A glutamate sits on a helix of the Rhizobiaceae quinol monooxygenase YgiN, a charged residue with a proline and two leucines close by. This mixed patch is the target for a nanobody of 116 residues.

Target sequence: MMTTLRLQTSAILLAGSIFNAGGAMAQEGPGQGYAKVDDGAYSVVAEVRAKPGKEAELRAITLPLVELVRGDPANLVYFLQENRETPGHFIFYEIFANEADFEAHNSMPYVQEWFAKLPDLADGGVKVMRMEILAPTGK

Starting nanobody: QVQLQESGGGLVQPGGSLRLSCAASGDISSIAVMGWYRQSPGKQRELVATIYRSGGTDHVYSVKGRFTISRENAKNAWYLQMNSLKPEDTGVYYCHAMTRDYPSSWGQGTQVTVSS

Structure prediction before any mutation:
Amino acid sequence: MMTTLRLQTSAILLAGSIFNAGGAMAQEGPGQGYAKVDDGAYSVVAEVRAKPGKEAELRAITLPLVELVRGDPANLVYFLQENRETPGHFIFYEIFANEADFEAHNSMPYVQEWFAKLPDLADGGVKVMRMEILAPTGK
Amino acid sequence: QVQLQESGGGLVQPGGSLRLSCAASGDISSIAVMGWYRQSPGKQRELVATIYRSGGTDHVYSVKGRFTISRENAKNAWYLQMNSLKPEDTGVYYCHAMTRDYPSSWGQGTQVTVSS
């Protein structure tokens, strides 16, 4: 009785990784995303806050960044997050291969064009915290 | 690089419909995001709708339920279906292509006039 259920449970976990939308290697198993963050990776937390009444507009012009940044081979992690309690309060969780690649990312035309839109849409610009990853997974 | 050309604008009565088209040429596979913007007389250019490579869309509140952005991959064309048009929708409509590696591209615009 228990043996068959355990095999199904294990297969479901592995199949969950394999069944992840049929995409190749989209999900392999618990904790596997951590293997991509090597020693020397450069982490950033960035914050932007929409002006009152500009929440939807800021979201709409910011969402395109996700697909564009994830197309950069040097980008390891990029999450655009919106505060569940405060519409228009966004946090970017970003990891790049190194600091130089992060700085090159900031120089890209689509990033500069996004920054140029912020005075009309956001209060206080973008606040950037440059973070050290403690106990990275590489090496 | 990407070149964009809008078409389909014109004069229409309130409550009417128009479909705008945006034809793209050049490095079309580089387009990650396409948007429609409009510029009303005396106002700044404003975003109207966005479509992502994934097929997801966003529309600003003032056009939600009335306008629909879409694309036809076989023709390298994007559309803005505009229904229930109001005088406030009058303006020049532009398509806008975002790429990762190039500066963004704008079309020349197409005039939409809604008047009784």

Every structure and binding outcome here is computed, and none has been tested experimentally. Numbering runs sequentially along each chain, with no antibody scheme. All replacements are in the nanobody, and each variant is built on, and compared with, the best design so far.

At the start, the nanobody's three binding loops, CDR1 to CDR3, gather around the target's Pro64 and Leu68. CDR3 also reaches the target's Asp72, Pro109, Tyr110 and Glu113.

Is a variant with arginine 53 to serine and aspartate 101 to phenylalanine going to bind worse?

Result: No, it is predicted to bind better. In CDR2, Arg53 only grazes the target's Glu67, whereas serine hydrogen bonds to it through both backbone and side chain. In CDR3, Asp101 hardly meets the target's Met108, while phenylalanine packs against it, a natural pairing of nonpolar groups. Either could explain the gain, and both are carried forward.

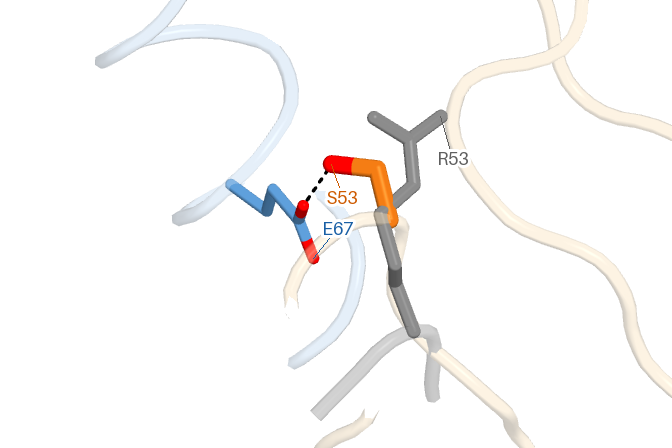
Arginine 53 to serine beside Glu67, with the old side chain gray, the new one orange and the target blue. The close-ups each come from a single predicted structure, whose polar contacts are dashed; a bond that most other predictions lack is treated as absent in the text.

Do methionine 98 to valine and arginine 100 to leucine, both in CDR3, favor binding or disfavor it?

Result: They strongly disfavor it, according to the prediction. Met98 lies against the target's Pro64 and Leu68, and Arg100 against its Leu68, Asp72 and Tyr110. The variant has no reliable pose to inspect, but shorter, branched side chains may lack the reach, and leucine cannot complement an aspartate's charge.

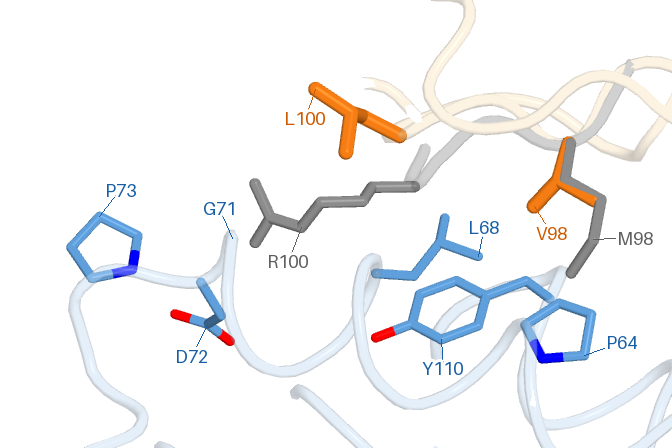
Methionine 98 to valine and arginine 100 to leucine, overlaid on the earlier pose near the target's Pro64, Leu68 and Asp72.

Say we make alanine 32 to tryptophan, threonine 99 to arginine and arginine 100 to methionine. Gain, loss or no real change?

Result: A large predicted loss, with no trustworthy pose. Ala32 in CDR1 already touches the target's Leu68, so tryptophan may be too bulky. Thr99 only brushes the target, while methionine removes the charge at position 100. The three effects cannot be separated.

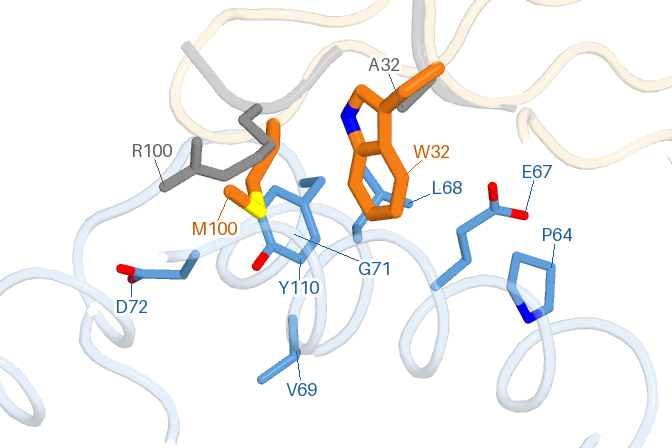
Alanine 32 to tryptophan and arginine 100 to methionine, overlaid on the earlier pose near the target's Glu67, Leu68 and Asp72.

True or false: alanine 32 to valine, serine 53 to arginine and threonine 99 to arginine together strengthen binding.

Result: True, predicted binding improves. Valine keeps alanine's contact with the target's Leu68 and adds its Glu67. Arg53 retains only the backbone hydrogen bond to Glu67, and Arg99 stays as peripheral as threonine. Nearby, the nanobody's Ser54 gains a hydrogen bond to Glu67, while its Arg100 bonds to that residue's backbone and packs against the target's Gly71. The loops seem to settle together, so no single replacement earns the credit. All three are kept.

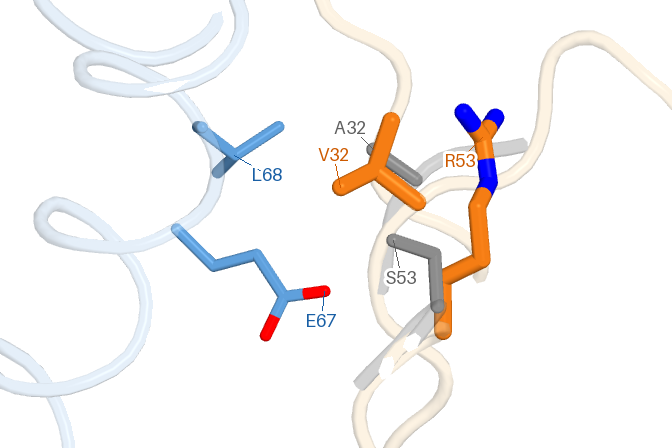
Alanine 32 to valine and serine 53 to arginine beside the target's Glu67 and Leu68.

What do tyrosine 52 to valine, methionine 98 to valine and serine 104 to tyrosine do to binding?

Result: They weaken predicted binding sharply, leaving the pose uncertain. Tyr52 and Met98 both cover the target's Pro64, and valines offer less surface. Ser104 hydrogen bonds to the target's Glu113 through backbone and side chain, an arrangement a large ring could disrupt.

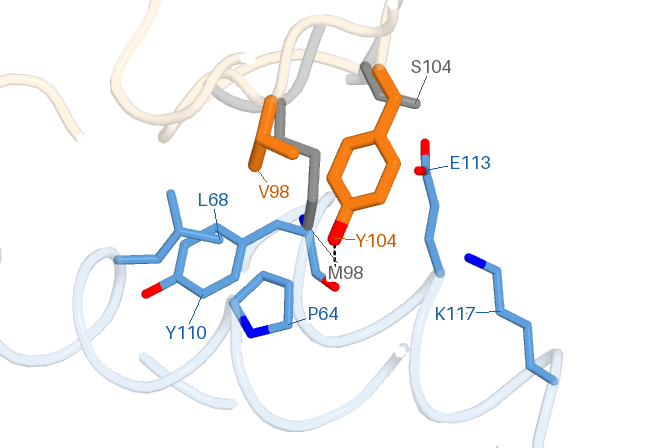
Serine 104 to tyrosine and methionine 98 to valine near the target's Pro64, Leu68 and Glu113.

Now introduce valine 32 to lysine, arginine 53 to histidine and arginine 99 to valine. What happens to binding?

Result: Predicted binding decreases steeply, and no dependable pose emerges. Lysine puts a long, charged side chain where valine fits against the target's Glu67 and Leu68. That is a plausible cause, since position 53 bonds through its backbone and position 99 scarcely touches, but it is not tested alone.

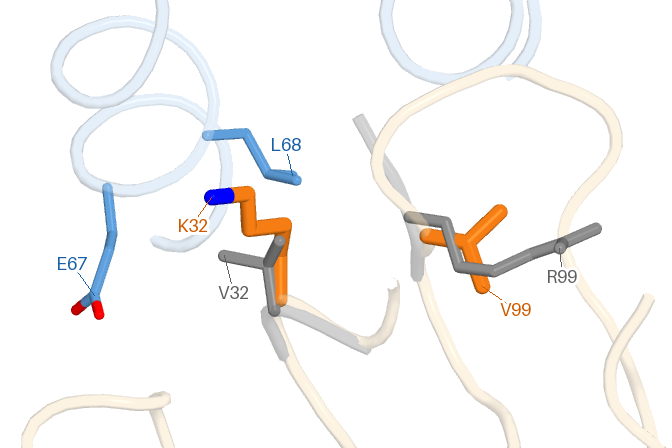
Valine 32 to lysine and arginine 99 to valine, overlaid on the earlier pose beside the target's Glu67 and Leu68.

Is a variant with valine 33 to isoleucine, aspartate 58 to methionine and tyrosine 102 to methionine going to bind worse?

Result: Yes, far worse in the prediction, with no convincing pose. Val33 in CDR1 rests on the target's Pro64 and Leu68, where an extra carbon may crowd the fit. Asp58 and Tyr102 merely skim the target's Leu63 and Pro109, respectively, though they could help shape their own loops.

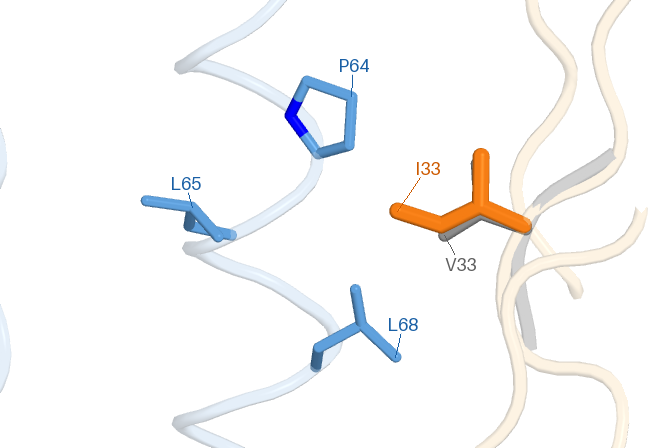
Valine 33 to isoleucine, overlaid on the earlier pose near the target's Pro64, Leu65 and Leu68.

Does phenylalanine 101 to tyrosine favor binding or disfavor it?

Result: It favors predicted binding and is carried forward. Both rings pack against the target's Met108. The added hydroxyl may suit a partly exposed position, but the contacts do not explain the gain.

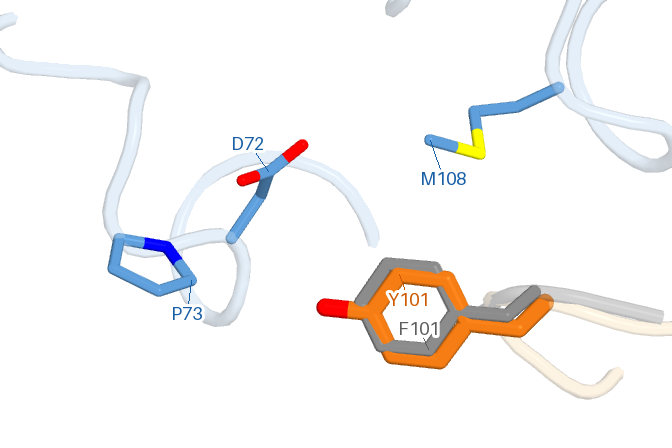
Phenylalanine 101 to tyrosine with the target's Asp72, Pro73 and Met108.

Say we make arginine 100 to lysine. Gain, loss or no real change?

Result: A large predicted loss. Arginine hydrogen bonds to the backbone of the target's Glu67 and Leu68 and packs against its Leu68, Gly71 and Asp72. Lysine keeps Asp72 and picks up the target's Tyr110 but loses the rest, and the nanobody's Val32 slips off Glu67. Positive charge is apparently not enough: arginine's flat guanidinium group can donate hydrogen bonds over a wider span than lysine's single amine.

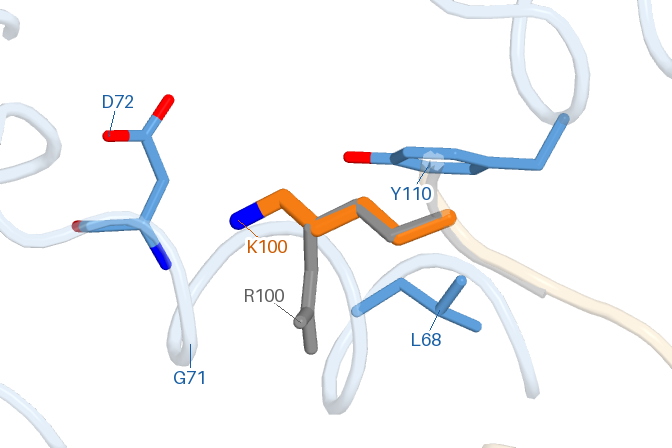
Arginine 100 to lysine near the target's Leu68, Gly71, Asp72 and Tyr110, with the old binder overlaid on the new pose.

True or false: arginine 53 to lysine and serine 54 to alanine together strengthen binding.

Result: False; predicted binding is essentially unchanged, and the best design so far stays. Both positions keep their backbone hydrogen bonds to the target's Glu67. Serine's side-chain bond disappears, suggesting that the backbone matters more here.

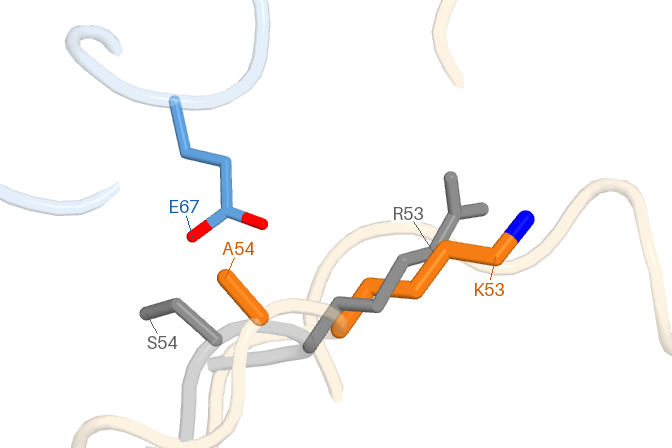
Arginine 53 to lysine and serine 54 to alanine beside the target's Glu67.

What do tyrosine 52 to asparagine, serine 54 to alanine and proline 103 to glutamate do to binding?

Result: They greatly weaken predicted binding, and the pose becomes unreliable. Ala54 was just tolerated, so suspicion falls on the others. Asparagine may be too short to replace Tyr52 against the target's Pro64 and Glu67. Glutamate trades a rigid ring, packed on the target's Pro109, for a flexible, charged chain.

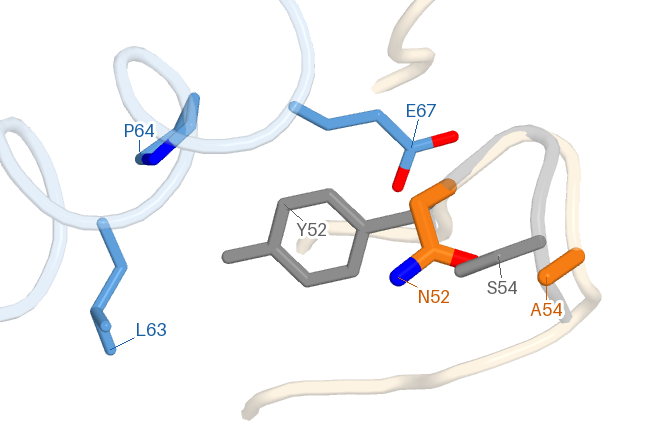
Tyrosine 52 to asparagine and serine 54 to alanine, overlaid on the earlier pose near the target's Leu63, Pro64 and Glu67.

Now introduce valine 33 to methionine. What happens to binding?

Result: Predicted binding falls a long way. Methionine still touches the target's Pro64 but loses its Leu68, and the nanobody's Arg53 and Ser54 lose their hydrogen bonds to Glu67. The longer side chain probably shifts the fit enough to pull CDR2 away.

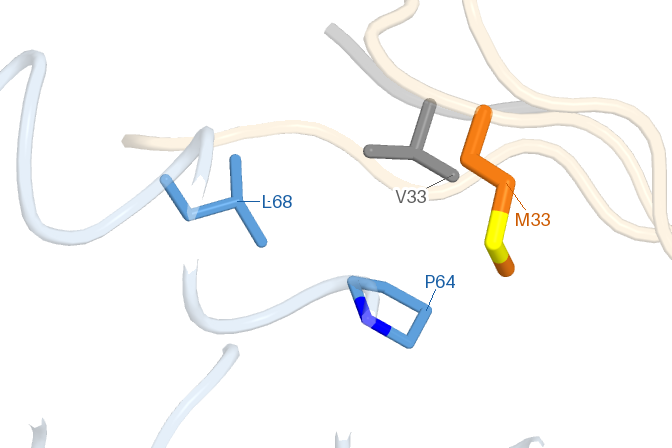
Valine 33 to methionine beside the target's Pro64 and Leu68.

Is the tyrosine 52 to glutamine variant going to bind worse?

Result: No, it is expected to bind about equally, and tyrosine stays. Glutamine gives up the target's Pro64 but still packs against Glu67. An aromatic ring therefore seems optional. The shorter valine and asparagine appeared only alongside other replacements, so any length requirement remains a guess.

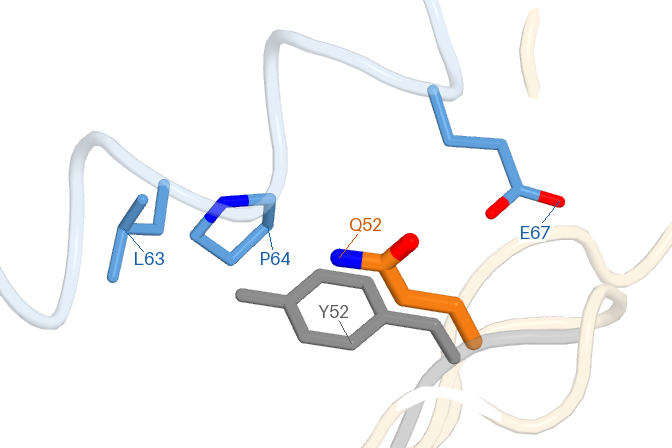
Tyrosine 52 to glutamine near the target's Leu63, Pro64 and Glu67.

Does arginine 99 to histidine favor binding or disfavor it?

Result: Neither, the prediction suggests, so arginine remains. Both side chains only graze the target's Leu68 and Tyr110, leaving little interaction to lose.

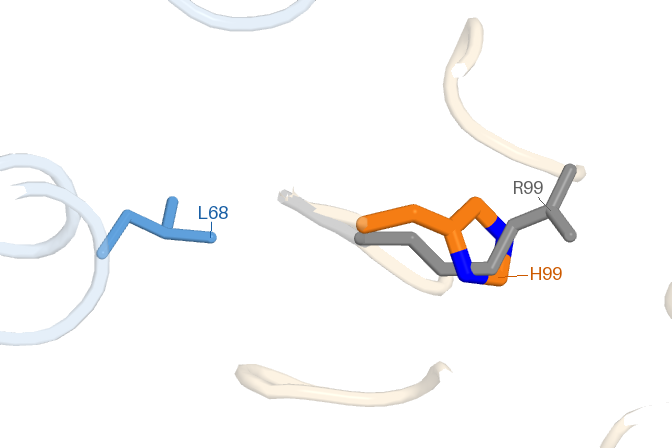
Arginine 99 to histidine near the target's Leu68.

Say we make arginine 99 to tyrosine. Gain, loss or no real change?

Result: No real change is predicted, and arginine again stays. Tyrosine makes the same glancing contacts with the target's Leu68 and Tyr110, so the charge at position 99 seems to contribute little.

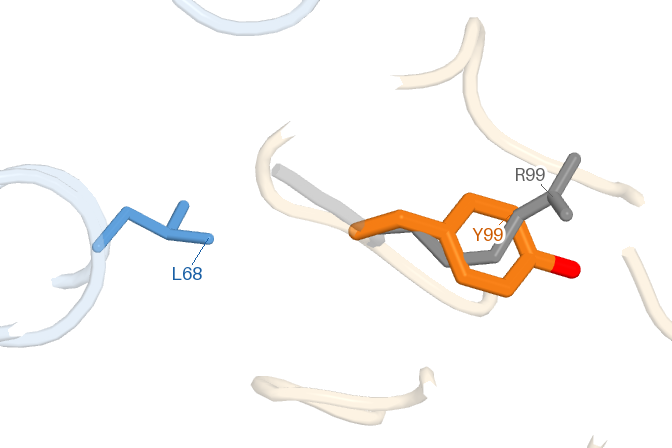
Arginine 99 to tyrosine near the target's Leu68, with the old binder overlaid on the new pose.

The best design overall is the one completed by phenylalanine 101 to tyrosine. It differs from the start at Val32, Arg99 and Tyr101, with position 53 back at arginine. It is predicted to bind far better than the starting nanobody, and its interface is modeled with confidence.

Final nanobody: QVQLQESGGGLVQPGGSLRLSCAASGDISSIVVMGWYRQSPGKQRELVATIYRSGGTDHVYSVKGRFTISRENAKNAWYLQMNSLKPEDTGVYYCHAMRRYYPSSWGQGTQVTVSS

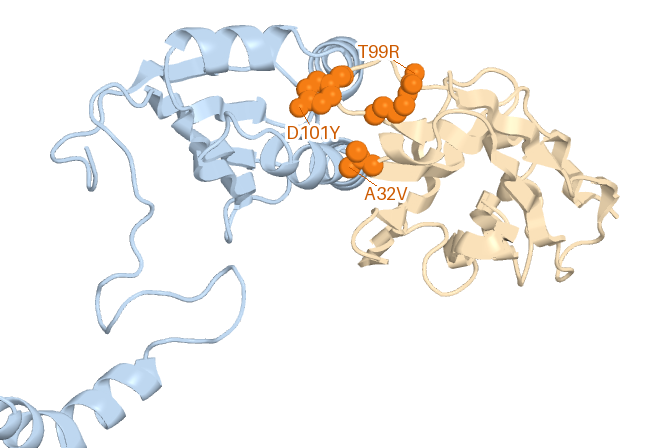
The final complex, with the target pale blue, the nanobody pale orange and side chains that differ from the start as orange spheres.

So what does this target want? The predictions favor compact nonpolar side chains, valines at nanobody positions 32 and 33, against the target's helix at Pro64, Glu67 and Leu68, with Met98 alongside. They favor arginine specifically at position 100, bonding to that helix's backbone, and a CDR2 that presents the backbone of positions 53 and 54 to Glu67. Tyrosine at 101 suits the target's Met108.

The nanobody's Pro103 and Ser104, against the target's Pro109 and Glu113, look worth keeping, though neither was changed alone. Its framework adds untested support: Leu47 packs on the target's Ala60 and Ile61, while Tyr37 and Gln44 hydrogen bond to Lys117 and Asp120, respectively.

Positions 52, 53, 54 and 99 allow some variety. The predictions argue most clearly against lengthening Val33 or replacing Arg100, even with lysine, and more tentatively against bulk or charge at position 32 and shortening Met98.